# Fitting a nanobody to a bacterial cupin domain

The target is an (S)-ureidoglycine aminohydrolase cupin domain-containing protein from Alphaproteobacteria, and the sequence used here may be one domain of it. The binding site spans several strands, their neighbouring loops and a short helical stretch, with both charged and hydrophobic side chains.

Target sequence: MNKGLITNFSKNAPVRQVVDDTKNNISGDPLFGRWLHFEDRSGVIRSGVWEANKSVFLDVMDGIVEFCQIIEGEVTIKSLDDGTVQTMKVGDAFVMENGSRMEWTVDNYVKKTFVIVRIAENRD

The binder is a nanobody of 121 residues, with three variable loops called CDR1, CDR2 and CDR3.

Starting design: QVQLVESGGGLVQAGGSLRLSCAASGFTDSIRQWWWYRQAPGKEREWVAAILVRLGDTWYADSVKGRFTISRDNAKNTVYLQMNSLKPEDTAVYYCNVKASIDGFDYESYWGQGTQVTVSA

Predicted structure:
């Protein structure tokens, strides 16, 4: 029986992972940084911090829902469903629902917090 | 082990049609996404079309919308790219790409060897 824990992203940061996103890269730097602060025991939820340098890349929410809040820099996101374009700046928070298909443009740099949840259909 | 086998490429006149196939075998993890990419000589590889296995959603690059259709046959573990109204600009090596789930969050990406499509004026 585990106690309820509180994970503070500002303390005891995990090792920064390099995430090689070449498979989705359109241009620029395909190497992202990720600090994976939290994974639940059931493998349903991940949360942490993520960063990217100048790049353009594809992003698809396939069996997951993702919450993001920009904490540094900015990113422009184009919906591949309807072509709408939004620029997300520090303090902006958004949710990418399952099935969302996007093109991200990072002109300089972006850092965000995130929570990713696997939907019920994406669970073994 | 894991194999992706593309077929259906060839030489065709502008305005013509081709249907590409990509058959997958040897996967132990669930295939989640099928992609078609292409690479013309001297250019970078670019995405063309994709289909999500679970939801069936499809999307296309602007340059091919209305002309190309991606579809799949779950029973045969195969994806197709129907290419209509072909233009010389569609000349490229076409690659099948599969994203298979590692842990439900991250995916491993697999590539076929490609099939040549040549569209003559």
């Amino acid at each position: 029986m585990n106690k309820g824990l509180i994970t503070n992203f500002s303390k005891n940061a995990p090792v920064r992972q390099v995430v090689d996103d070449t498979k989705n890269n359109i241009s620029g730097d395909p190497l992202f940084g990720r600090w994976l602060h939290f994974e639940d025991r059931s493998g349903v939820i991940r949360s942490g911090v993520w960063e990217a340098n100048k790049s353009v890349f594809l992003d698809v929410m396939d069996g997951i829902v993702e919450f993001c809040q920009i904490i540094e820099g900015e990113v422009t996101i184009k919906s591949l469903d309807d072509g709408t374009v939004q620029t997300m700046k520090v303090g902006d928070a958004f949710v990418m629902e399952n099935g969302s298909r996007m093109e991200w443009t990072v002109d300089n740099y972006v850092k965000k917090t995130f929570v990713i949840v696997r939907i019920a259909e994406n669970r073994d | 082990q894991v194999q992706l086998v593309e077929s259906g490429g060839g030489l065709v006149q502008a305005g013509g049609s081709l249907r590409l196939s990509c058959a997958a075998s040897g996967f132990t993890d669930s295939i989640r996404q099928w992609w078609w990419y292409r690479q013309a000589p001297g250019k970078e590889r670019e995405w063309v079309a994709a289909i999500l296995v679970r939801l069936g959603d499809t999307w296309y690059a602007d340059s091919v919308k209305g002309r190309f259709t991606i579809s799949r046959d779950n029973a045969k573990n195969t994806v197709y790219l129907q290419m209509n109204s072909l233009k010389p600009e569609d000349t490229a090596v076409y690659y099948c790409n599969v994203k298979a789930s590692i842990d439900g969050f991250d995916y491993e990406s697999y590539w076929g060897q490609g099939t040549q499509v040549t569209v003559s004026a």

Residues are numbered sequentially along each chain, not by an antibody scheme. All structures and changes in binding described here are computed predictions, not experimental observations. Each edit is made on the working design, meaning the best one so far, and is judged against it.

## The loops facing the target's Asp62 and Lys23

What happens when the binder's Tyr107, in CDR3, is changed to Asn? The design is predicted to bind about as well as the start. The tyrosine hydrogen-bonds to the backbone of the target's Asp62. The shorter asparagine gives that up and makes a backbone hydrogen bond with the target's Lys23, while the binder's Arg32 settles against Asp62. The exchange appears to be an even one, and Tyr107 stays.

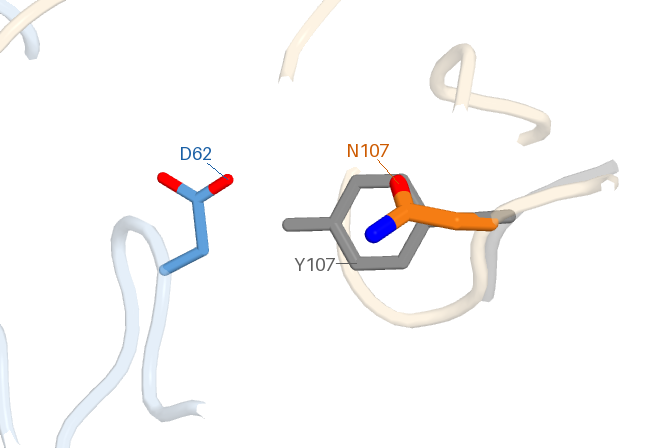
Tyr107 to Asn near the target's Asp62, with the old side chain in gray, the new one in orange and the target in blue. Each close-up shows one of several predicted models, with close polar atoms joined by dashes; the text follows the consensus of the predictions, so the two can differ.

How does Leu55 to Asp, in CDR2, affect the design? It is predicted to bind far better. The leucine only grazes the target's Asn98 and Gly99, and the aspartate has no lasting contact with the target. The binder's Leu52 also loses its packing against the target's Val60, as does the binder's Arg54 against the target's Glu121. These contacts do not explain the gain. One possibility is that a largely exposed position suits a charged side chain better than a greasy one. Asp55 enters the working design.

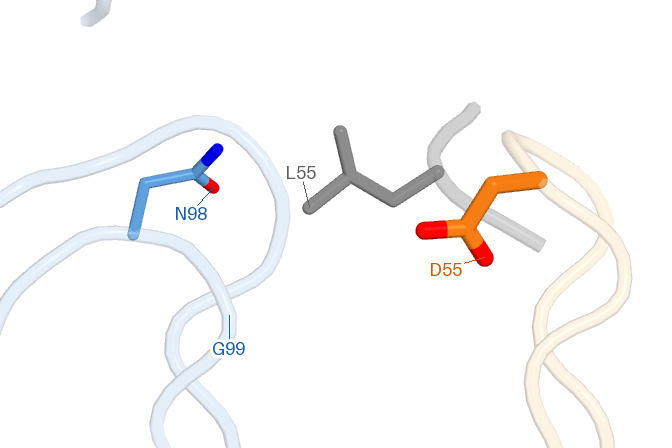
Leu55 to Asp, beside the target's Asn98 and Gly99.

Lys99 to Arg, in CDR3, exchanges one positive side chain for another, so what follows? By the model, this design is more likely to bind. The lysine merely brushes the target's Lys23 and Asn24. The arginine lies against Lys23 and hydrogen-bonds both to its backbone and to Asn24. Elsewhere, the binder's Arg54 comes to rest on the target's Gly63, and the binder's Tyr107 adds a hydrogen bond to the target's Asp62. Arginine's long reach and broad set of hydrogen-bond donors probably suit this helical stretch better than lysine's single amino group. Arg99 is carried forward.

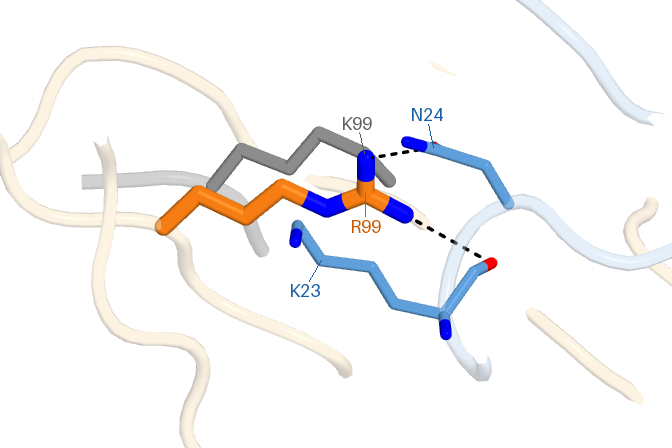
Lys99 to Arg, with the target's Lys23 and Asn24.

What does Tyr107 to Arg do in the same loop? This design is predicted to bind far worse. Like the tyrosine, the arginine hydrogen-bonds to the backbone of the target's Asp62. It also forms a salt bridge with that residue and a backbone hydrogen bond with the target's Lys23, and the binder's Arg32 pairs with the target's Glu121. The loss elsewhere is the backbone hydrogen bond between the binder's Gly104 and the target's Asn122.

The contacts look favorable overall and do not account for so large a drop. Since asparagine is tolerated here, the trouble may be another positive charge near the target's Lys23 and the binder's own arginines. The working design keeps Tyr107.

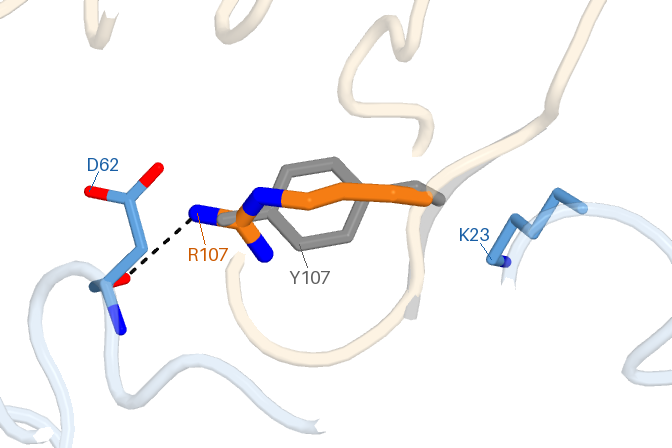
Tyr107 to Arg, with the target's Lys23 and Asp62.

How does the design respond to Arg54 to Asn, in CDR2? Predicted binding hardly changes. In the working design, the arginine forms a salt bridge with the target's Asp62, rests on its Gly63 and hydrogen-bonds to its Asn98. The asparagine keeps none of this, but the binder's Arg32 takes up a salt bridge with Asp62. A neighbour stepping in may be why such a well-connected residue can be spared. The edit is not adopted.

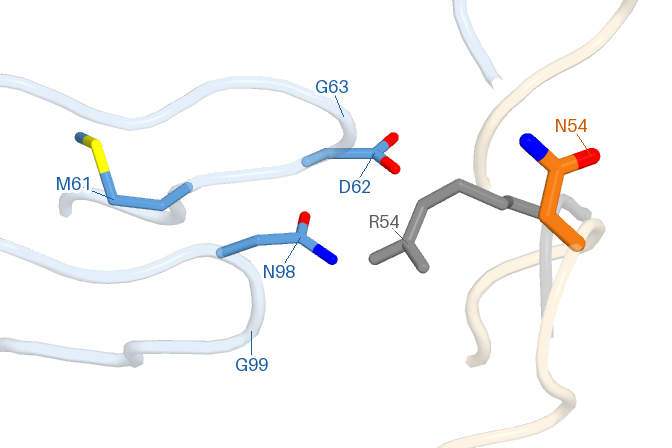
Arg54 to Asn, near the target's Asp62, Gly63 and Asn98.

What comes of Arg99 to His, back in CDR3? The model makes this design less likely to bind. Histidine still lies against the target's Lys23, but the hydrogen bonds to that residue's backbone and to the target's Asn24 are gone. The binder also loses the packing of its Trp111 against Lys23, that of its Arg54 against the target's Gly63, and a hydrogen bond from its Tyr107 to the target's Asp62. Both lysine and histidine lack arginine's hydrogen bonds at position 99, which suggests that these bonds are the source of its advantage. Arg99 remains.

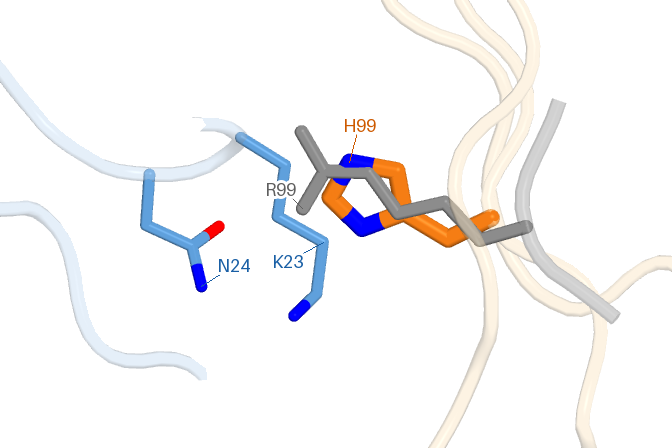
Arg99 to His, with the target's Lys23 and Asn24.

Where does Asp57 to Asn, in CDR2, leave the design? It is about as likely to bind as before, by the model. The aspartate makes only glancing contact with the target's Arg101 at this stage, and the neutral asparagine has no consistent partner. There seems to be little to lose by removing the charge. The working design is unchanged.

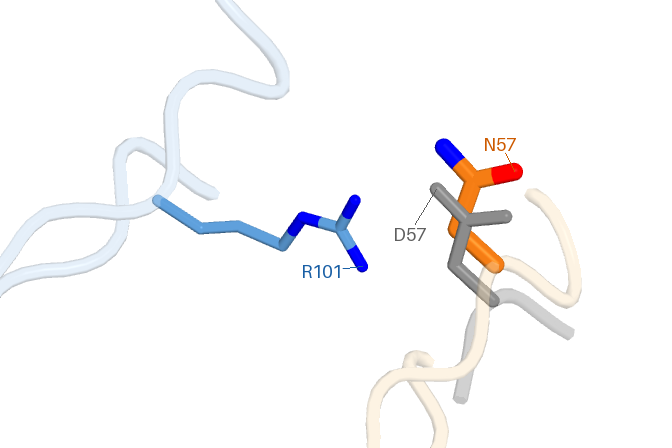
Asp57 to Asn, near the target's Arg101.

How does Tyr107 to Asn fare now that the binder carries Asp55 and Arg99? Once again, it is predicted to bind neither better nor worse. The tyrosine's hydrogen bonds to the target's Asp62 disappear, and the asparagine only skims the target's Lys23. The binder's Arg32 apparently compensates, with a salt bridge to Asp62 and a hydrogen bond to its backbone.

The bond between the binder's Gly104 and the target's Asn122 is lost here too, so that loss alone is unlikely to explain the result with Arg107. Tyr107 is retained.

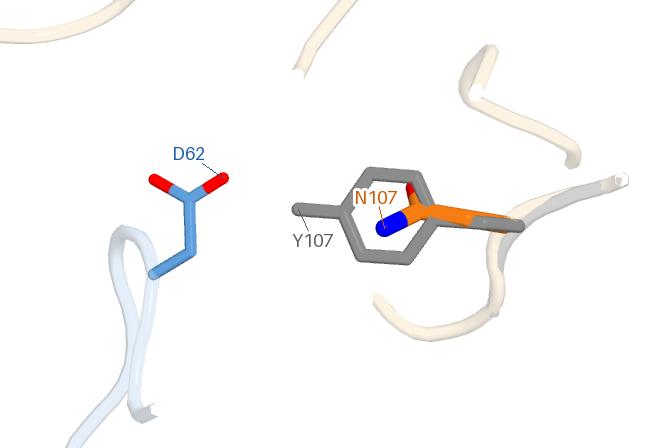
Tyr107 to Asn in the updated design, near the target's Asp62.

## Along CDR1 and CDR2

What is the effect of Ser30 to Arg, in CDR1? The design is predicted to bind better. Neither side chain has a persistent contact with the target. Meanwhile the binder's Tyr107 loses a hydrogen bond to the target's Asp62, and the binder's Ser109 and Trp111 no longer press against the target's Lys23. The contacts offer no explanation, though an indirect effect on loop shape or overall charge is conceivable. Arg30 joins the working design.

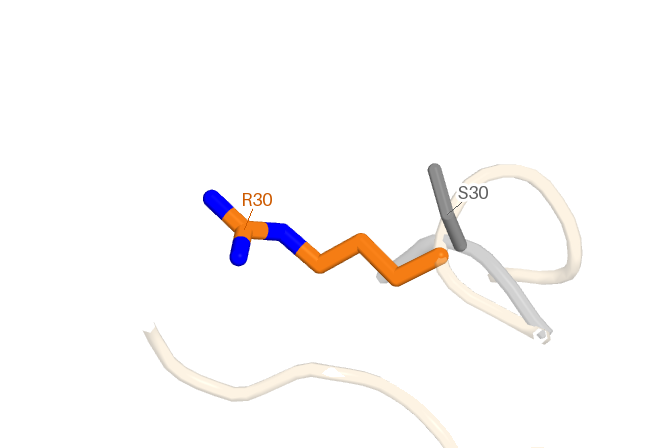
Ser30 to Arg, with no target residue close enough to be drawn.

What about Leu52 to Phe, in CDR2? By the model, the chance of binding stays much the same. The leucine sits against the target's Asp62, and the larger ring reaches the target's Val60 as well. The binder's Trp59 gains contact with the target's Leu80, and the binder's Trp111 with the target's Lys23. There is evidently room for an aromatic side chain, but the extra packing brings no clear predicted benefit. Leu52 stays.

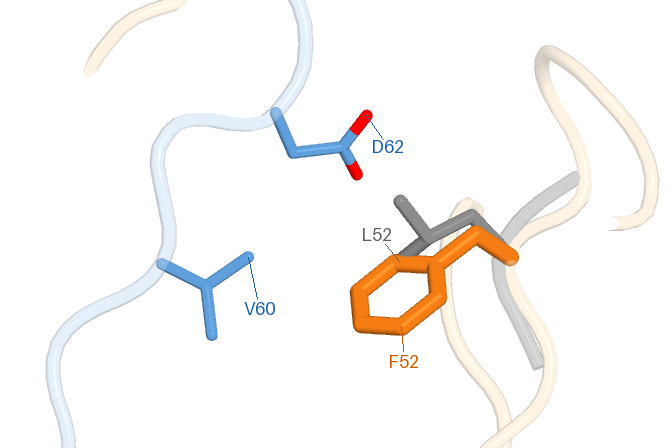
Leu52 to Phe, with the target's Val60 and Asp62.

What does Thr58 to Ser, further along CDR2, change? This design is predicted to bind about equally well. Both residues make a backbone hydrogen bond with the target's Arg101, and such a bond should not depend much on threonine's extra methyl group. The binder's Arg99 comes close to the like charge of the target's Lys23, without evident cost. The working design keeps Thr58.

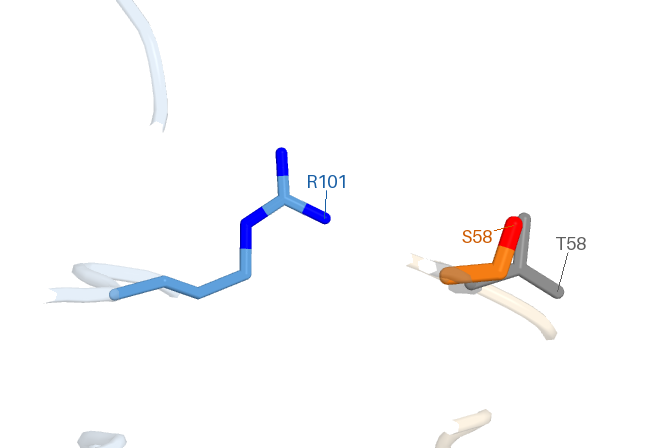
Thr58 to Ser, beside the target's Arg101.

## CDR3 and the strands around the target's Arg46

How does the design take Phe105 to Asp, in the middle of CDR3? It is far less likely to bind, by the model. The phenylalanine nestles among the target's Gly43, Val44, Ile45, Arg46, Ile116 and Arg118. The aspartate forms a salt bridge with Arg46 and touches the target's Ile64 and Ile116, but gives up most of that packing.

The disturbance also spreads. The binder's Asp103 gains a backbone hydrogen bond with Arg46 but approaches the like charge of the target's Glu39. The binder's Arg54 and Tyr107 lose their bonds to the target's Asp62, and the binder's Gly104 lets go of the target's Asn122. The ring probably anchors the loop in a largely nonpolar patch, where a small charged group is costly to bury even with an arginine nearby. Phe105 is kept.

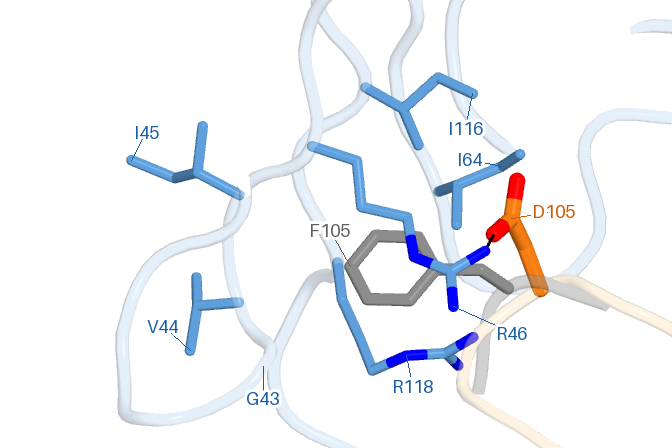
Phe105 to Asp, among the target's Gly43, Val44, Ile45, Arg46, Ile64, Ile116 and Arg118.

What happens next door with Gly104 to Glu? The design is predicted to bind worse. The glycine's backbone hydrogen-bonds to the target's Asn122, whereas the glutamate leans on the target's Gly43 and makes a backbone hydrogen bond with its Arg118. The binder's Arg54 shifts from the target's Asp62 to its Ile119 and Glu121. The binder's Tyr107 also releases the Asp62 backbone, although the binder's Ser109 gains contact with the target's Lys23. Glycine allows backbone shapes that other residues resist, so a side chain here may force the loop into a poorer fit. Gly104 remains.

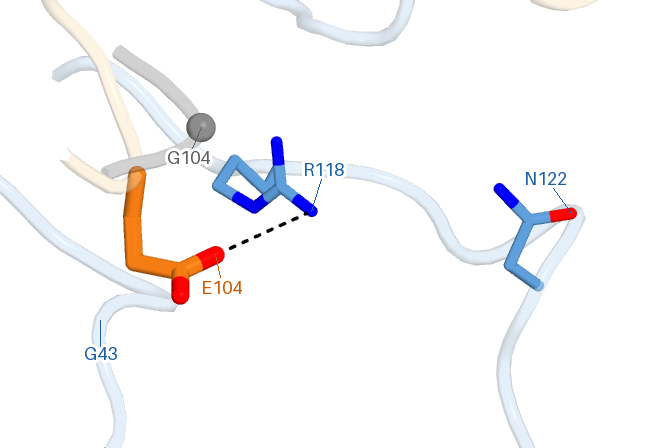
Gly104 to Glu, with the target's Gly43, Arg118 and Asn122.

And how does Asp103 to Gly turn out? By the model, binding becomes less likely. The aspartate's salt bridge with the target's Arg46 is gone, and the glycine makes no contact in its place. The binder's Asp106 loses its salt bridge with the target's Arg34, the binder's Gly104 switches from the target's Asn122 to its Arg118, and the binder's Tyr107 leaves the backbone of the target's Asp62. Asp103 seems both to match a positive patch and to help hold the loop in position, and it stays in the working design.

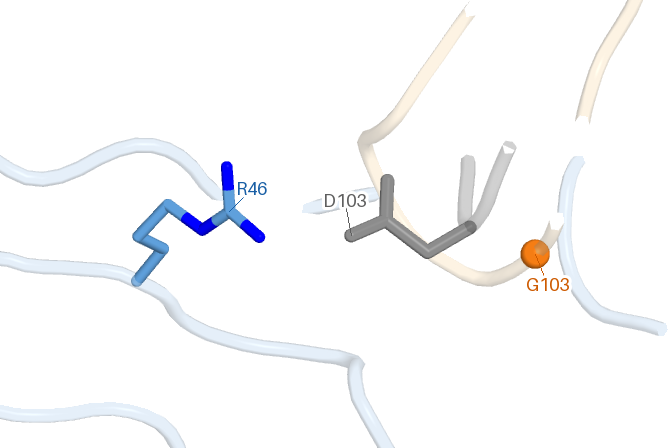
Asp103 to Gly, beside the target's Arg46.

## Near the target's Arg101 and Lys23

What does Asp57 to Gly do in CDR2? The design is predicted to bind much as before. In the current working design, the aspartate does form a salt bridge with the target's Arg101. Glycine removes it, while the binder's Arg54 picks up a hydrogen bond to the target's Asn122. Since asparagine is also tolerated at position 57, this charge pair appears to contribute little, unlike the one made by the binder's Asp103. The edit is not carried forward.

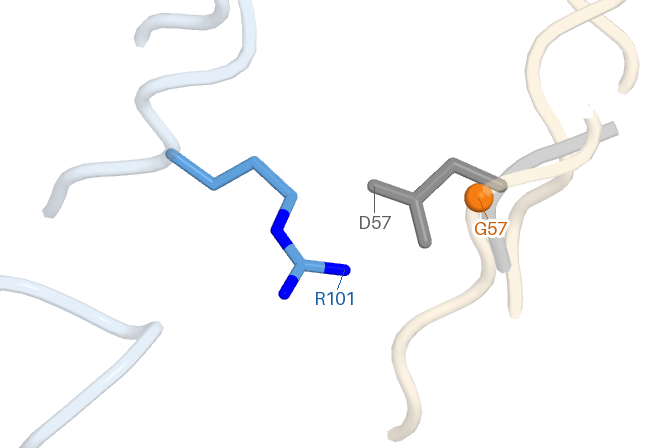
Asp57 to Gly, near the target's Arg101.

What follows from Glu108 to Thr, in CDR3? The model finds this design about as likely to bind. Neither residue stays in contact with the target, and the only gain is that the binder's neighbouring Ser109 meets the target's Lys23. This side chain probably has little part in the interface, and Glu108 is left in place.

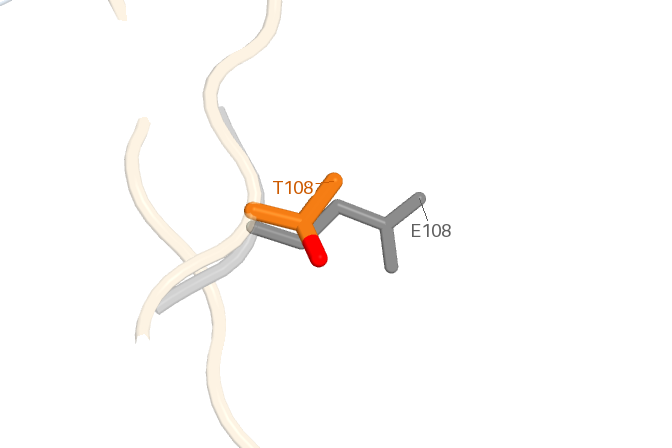
Glu108 to Thr, with no target residue near enough to be drawn.

How does Ser109 to Val, one position along, compare? Predicted binding is again essentially level. The serine just grazes the target's Lys23, while the branched, nonpolar valine sits against it more fully. However, the binder's Tyr107 loses its hydrogen bond to the backbone of the target's Asp62. The changes may cancel, or both may be minor. Ser109 stays.

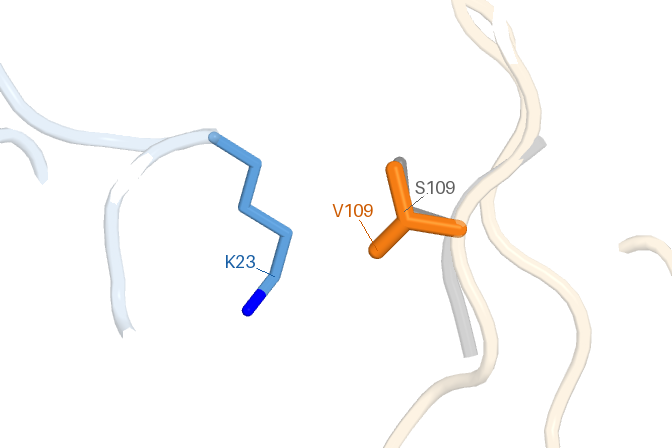
Ser109 to Val, beside the target's Lys23.

## What the target asks of a binder

The best design carries Ser30 to Arg, Leu55 to Asp and Lys99 to Arg. It is predicted to bind far better than the start, and its interface is modelled with confidence.

Final design: QVQLVESGGGLVQAGGSLRLSCAASGFTDRIRQWWWYRQAPGKEREWVAAILVRDGDTWYADSVKGRFTISRDNAKNTVYLQMNSLKPEDTAVYYCNVRASIDGFDYESYWGQGTQVTVSA

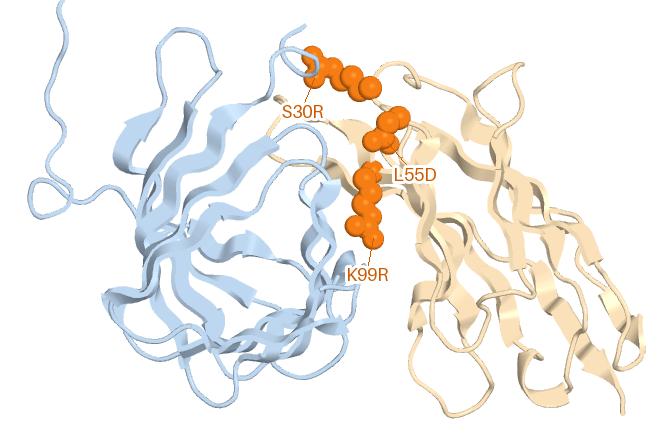
The whole final complex, with the target in pale blue, the binder in pale orange and the side chains that differ from the start as orange spheres.

The predictions favor a CDR3 that pairs a hydrophobic anchor with acidic neighbours. The binder's Phe105 fills the patch around the target's Ile45 and Ile116, with a flexible Gly104 beside it and Asp103 paired with the target's Arg46. At the target's Lys23 and Asn24, they favor arginine in binder position 99, where it makes hydrogen bonds that lysine and histidine do not.

Other contacts persist from start to finish but are untested by edits. The binder's Asp106 pairs with the target's Arg34 and Arg46, its Trp35 and Trp47 cover the target's Leu58, and its Trp59 lies against the target's Val60 and Arg101. Its Gln33 and Tyr37 hydrogen-bond to the target's Asp62 and Lys23 backbone, respectively.

The predictions also favor Asp over Leu at binder position 55 and Arg over Ser at 30, although no direct contact explains either. Binder positions 52, 54, 57, 58, 108 and 109 accept the substitutions tried, and 107 accepts Tyr or Asn. The edits to avoid, by the model, are Asp at 105 and Arg at 107 above all, followed by Glu at 104, Gly at 103 and His at 99. A new salt bridge is not enough on this surface, where the predictions favor keeping the aromatic anchor and the shape of the loop around it.